# Mutations in a minibinder against an arsenical resistance operon repressor

A helical proline, flanked by a glutamine and a lysine, marks the binding site on the arsenical resistance operon repressor from Pseudomonadota. The starting design, a 94-residue minibinder, lay against this helix and the neighbouring strands. All structures and effects came from computational prediction, with nothing measured in a laboratory.

Target sequence: MYSEGTMLDTLTFLKCLAEPTRLNAMLLLQQEGELCVCELTEALGESQPKVSRHLAQLRQCGLLLDSREGQWVYYRLHPELPAWAQGLLREAGLGGNAALAAAKAALGAMANRPGKRCC

Starting binder sequence: SLEDFAGMSPEEAERALGMRAYEVEHIANAAIAAVKEGREDYDVDEAETILEVRIEVLKAFLAATPKSDKKKRKILQENIDFFEGKLEKLRAAR

Co-folded model of the target and the binder:
């Protein structure tokens, strides 16, 4: 959460993204909007506990929000993410990334995934 | 794994884990279900580690909380009991 006494700086942003799973999670969320933990787990190809740890670290950095619906957890980019950070993320997504391409393909192959609903 | 948290104080481990109670609860429930269903594709070892770290952090906070602060101590103890119950169920199912 961004507050008057807390601001995201470039180095903190880049440090938080300097891990393949965290980077690809953010890129997927930017492109998809909101994803549940099961969708992110399937797309990123790691176990749910490890994916959940990475998502928690991104939240601590102020880069995403989480919510609960029943027993399911959902994630999205922080709505107050600065325009410069969103721009850097978009450019990073353009750079060609085999892991991201595989993640998008896996997400697209998930059955019964209308409108980014949780499995 | 526990080695990801080695050498950390309780406060450092809590920040490194950074998970909400419902995120840990979700992982615990999913791990228990995976073991009972005989699934081998769920990383139960990592789930167990997350539970262990959560419990140890809560116990450290309880130990550091003044006995006069009964409300905070009760909340901490209730959370410890809750997650220890999940860990016990997970270990019993394995």
């Amino acid at each position: 959460m961004y507050s008057e006494g807390t601001m995201l700086d470039t180095l903190t942003f880049l440090k938080c993204l300097a891990e393949p799973t965290r980077l690809n999670a953010m890129l997927l969320l930017q492109q998809e909007g909101e994803l549940c933990v099961c969708e992110l787990t399937e797309a990123l190809g790691e176990s749910q506990p490890k994916v959940s740890r990475h998502l928690a670290q991104l939240r601590q950095c102020g880069l995403l929000l989480d919510s609960r619906e029943g027993q399911w957890v959902y994630y999205r980019l922080h709505p107050e993410l600065p325009a410069w950070a969103q721009g850097l993320l978009r450019e990073a997504g353009l750079g060609g990334n085999a892991a991201l391409a595989a993640a998008k393909a896996a997400l697209g192959a998930m059955a019964n995934r209308p409108g980014k609903r949780c499995c | 794994s526990l080695e990801d948290f080695a050498g950390m104080s309780p406060e450092e481990a809590e920040r490194a884990l950074g998970m909400r109670a419902y995120e840990v609860e979700h992982i615990a429930n999913a791990a228990i279900a995976a073991v009972k269903e005989g699934r081998e594709d769920y990383d139960v070892d990592e789930a167990e580690t997350i539970l262990e770290v959560r419990i140890e952090v809560l116990k450290a906070f309880l130990a550091a909380t003044p006995k006069s602060d009964k409300k905070k101590r009760k909340i901490l103890q209730e959370n410890i009991d809750f997650f220890e119950g999940k860990l016990e169920k997970l270990r019993a199912a394995r």

Step 1. M19L+H26S raised predicted affinity greatly, and both mutations were kept. In a binder loop, M19 had rested on target S52, whereas leucine reached R53 as well. In helix 2, H26 had hydrogen-bonded to the backbone of target Q71 and lain against W72 and V73; serine instead hydrogen-bonded to Q48. Binder I27 also gained contact with Q48. The smaller side chain may have allowed a closer approach, but neither mutation could be credited alone.

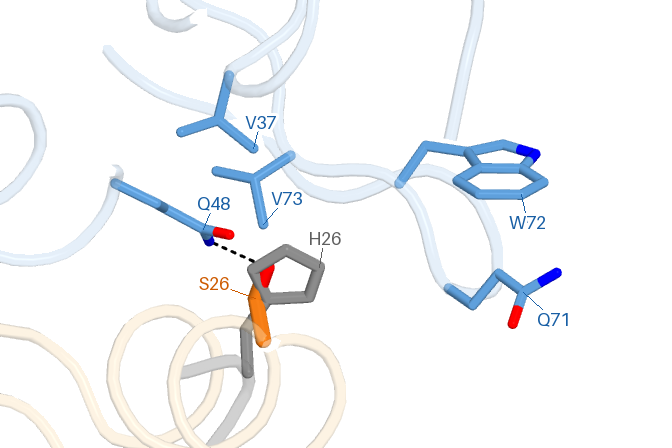
H26S with target V37, Q48, Q71, W72 and V73, showing the old side chain in gray, the new in orange and target residues in blue. The close-ups each come from a single predicted structure, whose polar contacts are dashed; the discussion ignores those that don't recur across predictions.

Step 2. When E23D+A47V was introduced, predicted affinity fell sharply. Binder E23, in helix 2, had formed a salt bridge with target R59 and a hydrogen bond to Y75, despite the nearby like charge of D66. The shorter aspartate only touched V73, and the binder adopted a different pose. In helix 3, valine lost the alanine's marginal contact with target P49. Either mutation could have driven the shift.

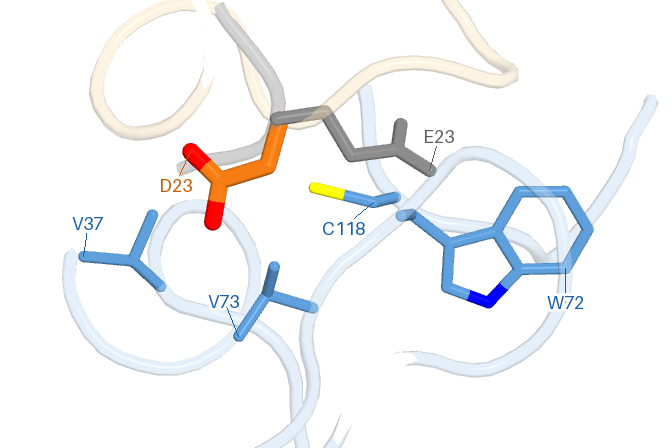
E23D with target V37, W72, V73 and C118, the old binder superimposed on the new pose.

Step 3. E25I+A47L was tested, and modelled affinity worsened greatly. Isoleucine removed the salt bridge from binder E25, in helix 2, to target R68 and found no stable partner. Leucine, like alanine, only grazed target P49. The lost charge pair was a plausible cost, although the added bulk may also have contributed.

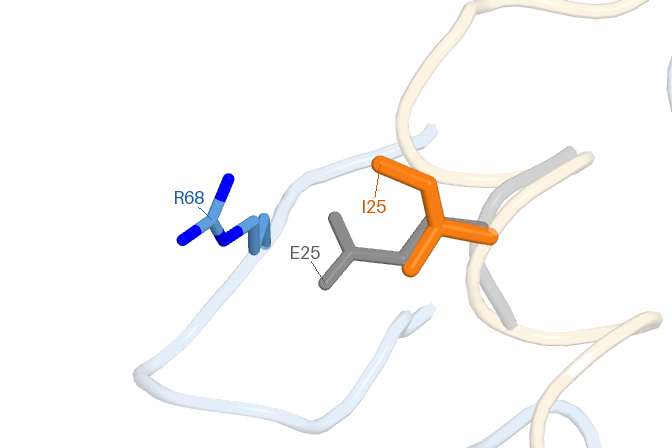
E25I with target R68.

Step 4. Predicted affinity after A47W stood far below that of the best design so far. Tryptophan lay against target Q48 and P49, and binder S26 gained a backbone hydrogen bond to Q48. However, binder Y42 lost its hydrogen bond to Q48 and its packing against both residues. The large ring apparently won its contacts at a neighbour's expense.

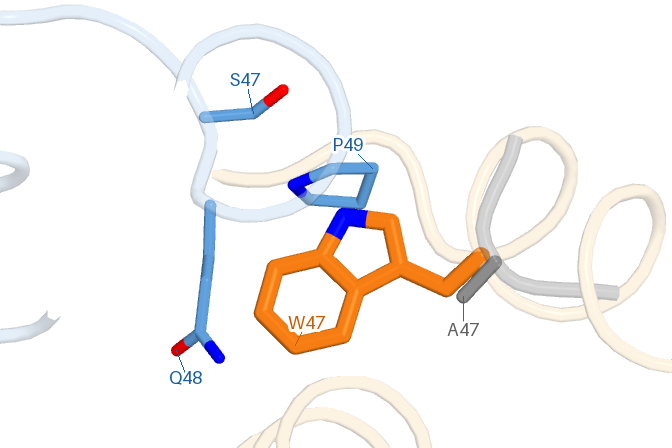
A47W with target S47, Q48 and P49.

Step 5. The predicted binding call for D43G was a gain, and the mutation was carried forward. This binder loop position only skimmed target S47 and P49, before and after. Binder Y42 lost its hydrogen bond to Q48 and its contact with P49, and binder E46 lost a salt bridge to R53, so the contacts did not explain the gain. Glycine may have permitted a more favourable loop conformation.

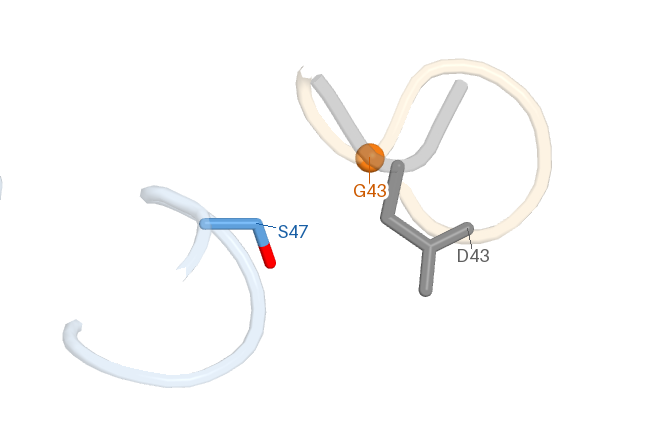
D43G with target S47.

Step 6. With D4E+G43D, modelled binding came out much weaker than for the best design so far. Binder D4 had occupied a loop without lasting target contact, and G43D restored the aspartate near target S47. No pose could be assigned with confidence. Undoing step 5 probably contributed, but an aspartate there had previously allowed docking, so the full loss remained unexplained.

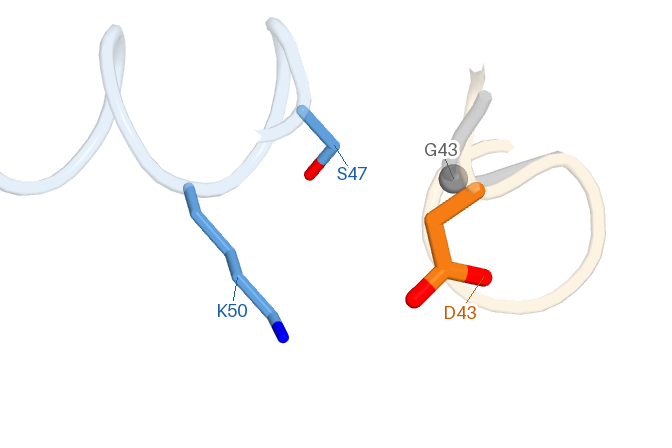
G43D with target S47 and K50, the variant superimposed on the earlier pose.

Step 7. L19Y+S26K lowered predicted affinity substantially and left the binder's placement uncertain. L19 had fitted against target S52 and R53, and S26 had hydrogen-bonded to Q48. Both replacements were larger and might have crowded the target helix, while lysine also brought a positive charge to an arginine-rich surface.

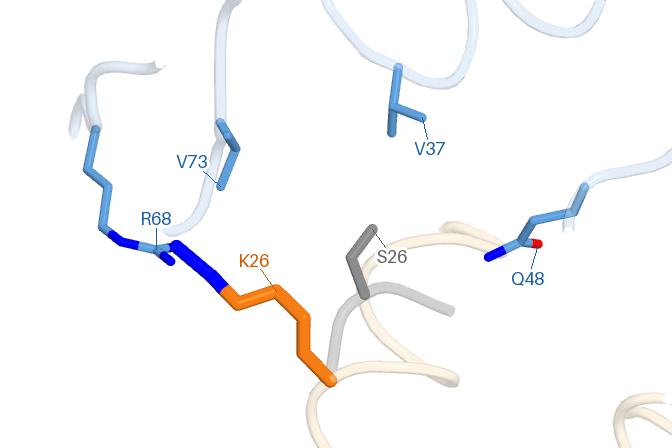
S26K with target V37, Q48, R68 and V73.

Step 8. On introducing A16S+S26A, expected affinity fell steeply, and no reliable complex emerged. Binder A16, in helix 1, had only brushed target R53. Alanine at position 26 was small but lacked the hydroxyl available for bonding to Q48. This suggested that small size alone was insufficient, although A16S could also have been responsible.

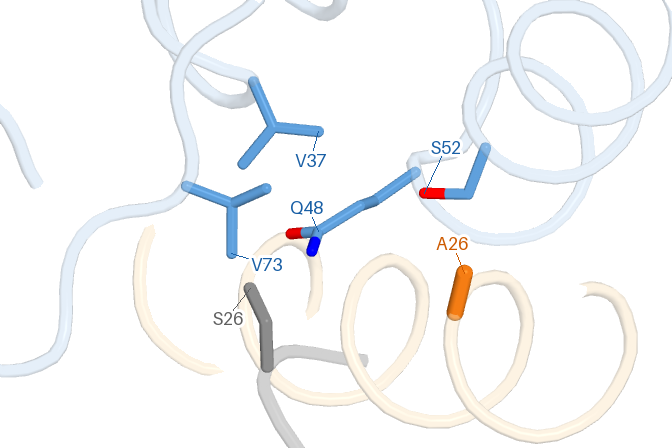
S26A with target V37, Q48, S52 and V73, the variant superimposed on the earlier pose.

Step 9. L17S+E23Y was evaluated, and computed affinity worsened markedly, with no dependable pose. Binder L17 had made little contact with target R53, but a serine there may have loosened the packing of helix 1. Tyrosine at position 23 could not reproduce the glutamate's charge pairing with target R59. The two effects were not separable.

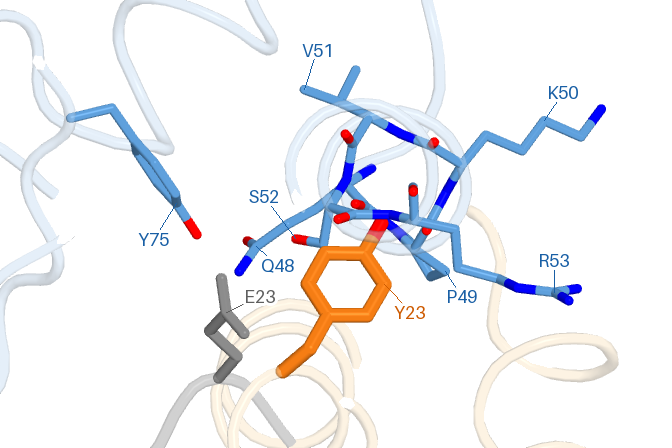
E23Y with target Q48 through R53 and Y75, the variant superimposed on the earlier pose.

Step 10. Predicted affinity after Y22M+E46V lay far below that of the best design so far, and the docking was unresolved. Binder Y22, in helix 2, had covered target D66, S67, R68 and V73 and hydrogen-bonded to D66. Methionine offered neither its flat ring nor its hydroxyl. In helix 3, valine replaced a glutamate that had rested on target P49, removing a negative charge and adding a branched side chain less suited to helices.

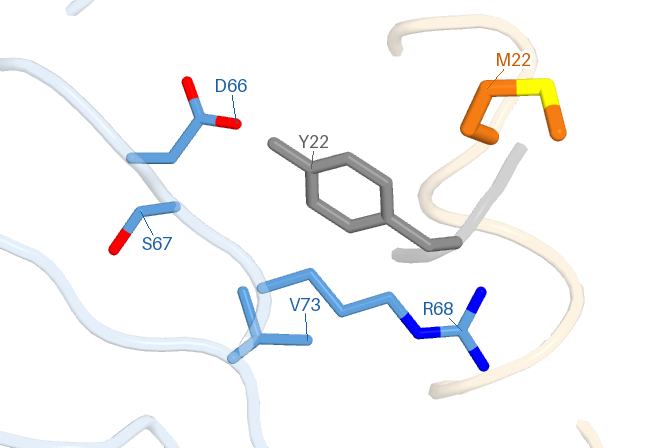
Y22M with target D66, S67, R68 and V73, the variant superimposed on the earlier pose.

Step 11. The predicted binding call for A47V was a large loss. The alanine had scarcely reached target P49, yet valine alone left the binder without a credible pose. Position 47 probably had little spare room, which also meant that the loss in step 2 need not have come from E23D.

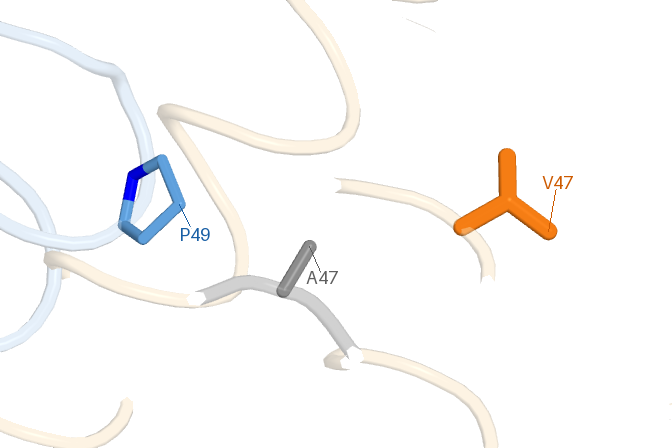
A47V with target P49, the variant superimposed on the earlier pose.

Step 12. With E23D+E25S, computed binding came out far weaker than for the best design so far, and no trustworthy pose was found. The two binder glutamates had paired with target R59 and R68, respectively. Aspartate kept the charge with less reach, and serine had neither, so both salt bridges were probably compromised.

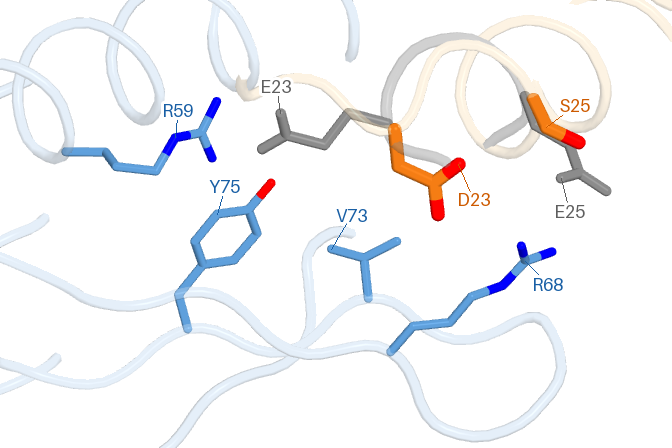
E23D+E25S with target R59, R68, V73 and Y75, the variant superimposed on the earlier pose.

Step 13. A47F reduced predicted affinity greatly. Phenylalanine made fuller contact with target P49 than alanine had, and aromatic rings often stack well on proline, so this contact did not account for the loss. As with valine, leucine and tryptophan, the extra volume may have disturbed the seating of binder helix 3.

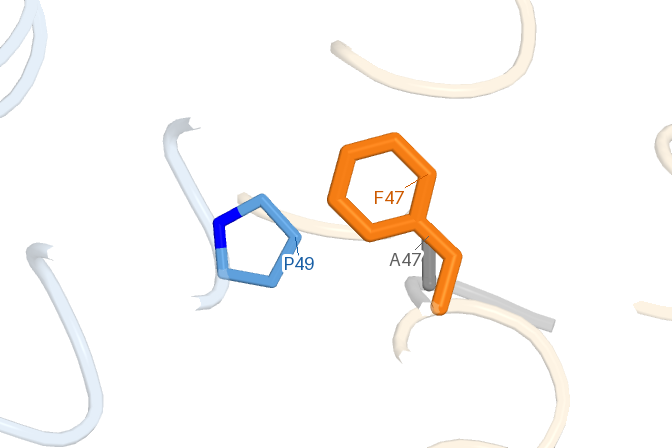
A47F with target P49.

Step 14. When E23F+I50V was introduced, modelled affinity dropped sharply and the binding mode became uncertain. Phenylalanine could supply neither E23's salt bridge to target R59 nor its hydrogen bond to Y75. Valine shortened binder I50, in helix 3, which had leaned on target P49. Either change could have mattered.

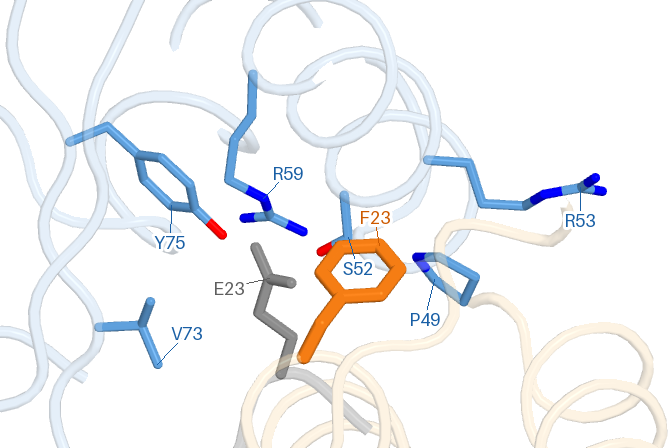
E23F with target P49, S52, R53, R59, V73 and Y75, the variant superimposed on the earlier pose.

Step 15. Y22F was assessed, and predicted affinity worsened greatly. The ring still lay against target D66, R68 and V73, but the hydrogen bond to D66 and the contact with S67 disappeared. Binder E46 regained its salt bridge to R53, which did not compensate. Because only a hydroxyl had been removed, its bond to D66 appeared important.

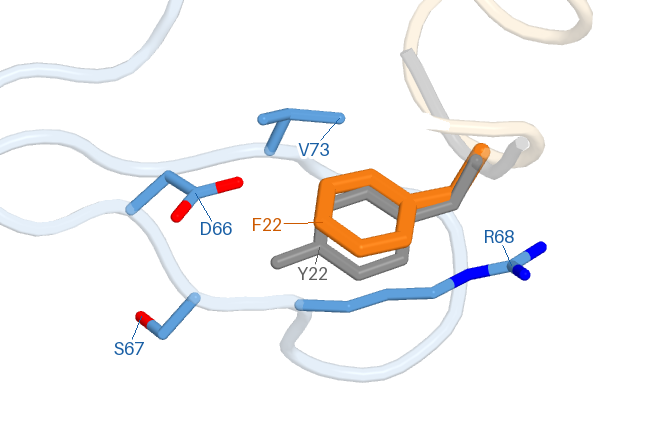
Y22F with target D66, S67, R68 and V73.

Step 16. Expected affinity after E46K stood far below that of the best design so far, with no well-defined pose. The binder glutamate had lain against target P49, near the positively charged K50 and R53. Lysine, like the valine in step 10, probably forfeited a general attraction to this patch, and may have added repulsion.

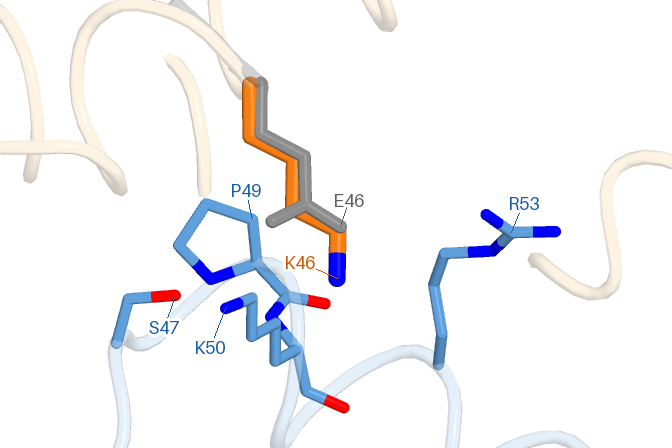
E46K with target S47, P49, K50 and R53, the variant superimposed on the earlier pose.

The best design overall was that of step 5, carrying M19L+H26S+D43G. Its interface was modelled with confidence, and its predicted binding was far stronger than that of the starting design.

Final binder sequence: SLEDFAGMSPEEAERALGLRAYEVESIANAAIAAVKEGREDYGVDEAETILEVRIEVLKAFLAATPKSDKKKRKILQENIDFFEGKLEKLRAAR

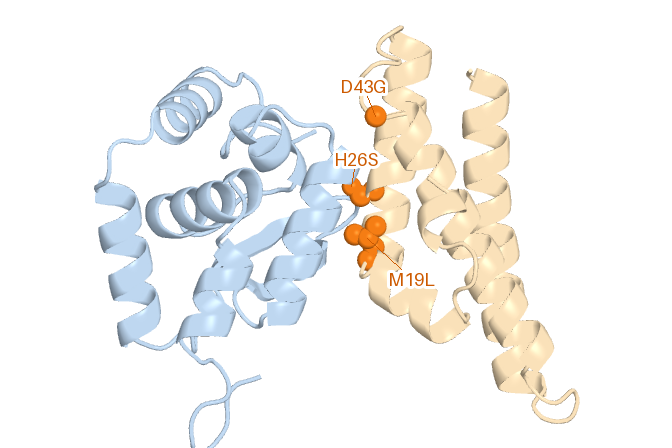
The final complex, with the target in pale blue, the binder in pale orange and side chains differing from the start as orange spheres.

Against the target's strands and R59, the predictions favoured polar partners from binder helix 2. These were a tyrosine at position 22, with its hydroxyl bonded to target D66, and glutamates at 23 and 25, reaching R59 and Y75, and R68, respectively. The glutamates were only ever changed alongside other mutations, so their individual weight remained uncertain. Binder R20 added a salt bridge to D66, and backbone hydrogen bonds tied binder R15 and G18 to target Q60 and R59.

Along the target helix, the predictions favoured leucine at binder position 19 against S52 and R53, together with serine at 26 bonded to Q48. Target P49 was enclosed by binder I27, E46 and I50, with alanine preferred at 47 and glycine over aspartate at 43. The modelled results argued against enlarging position 47, placing a positive charge at 46, removing the hydroxyl at 22 and, less certainly, shortening or neutralising the glutamates that faced the target's arginines.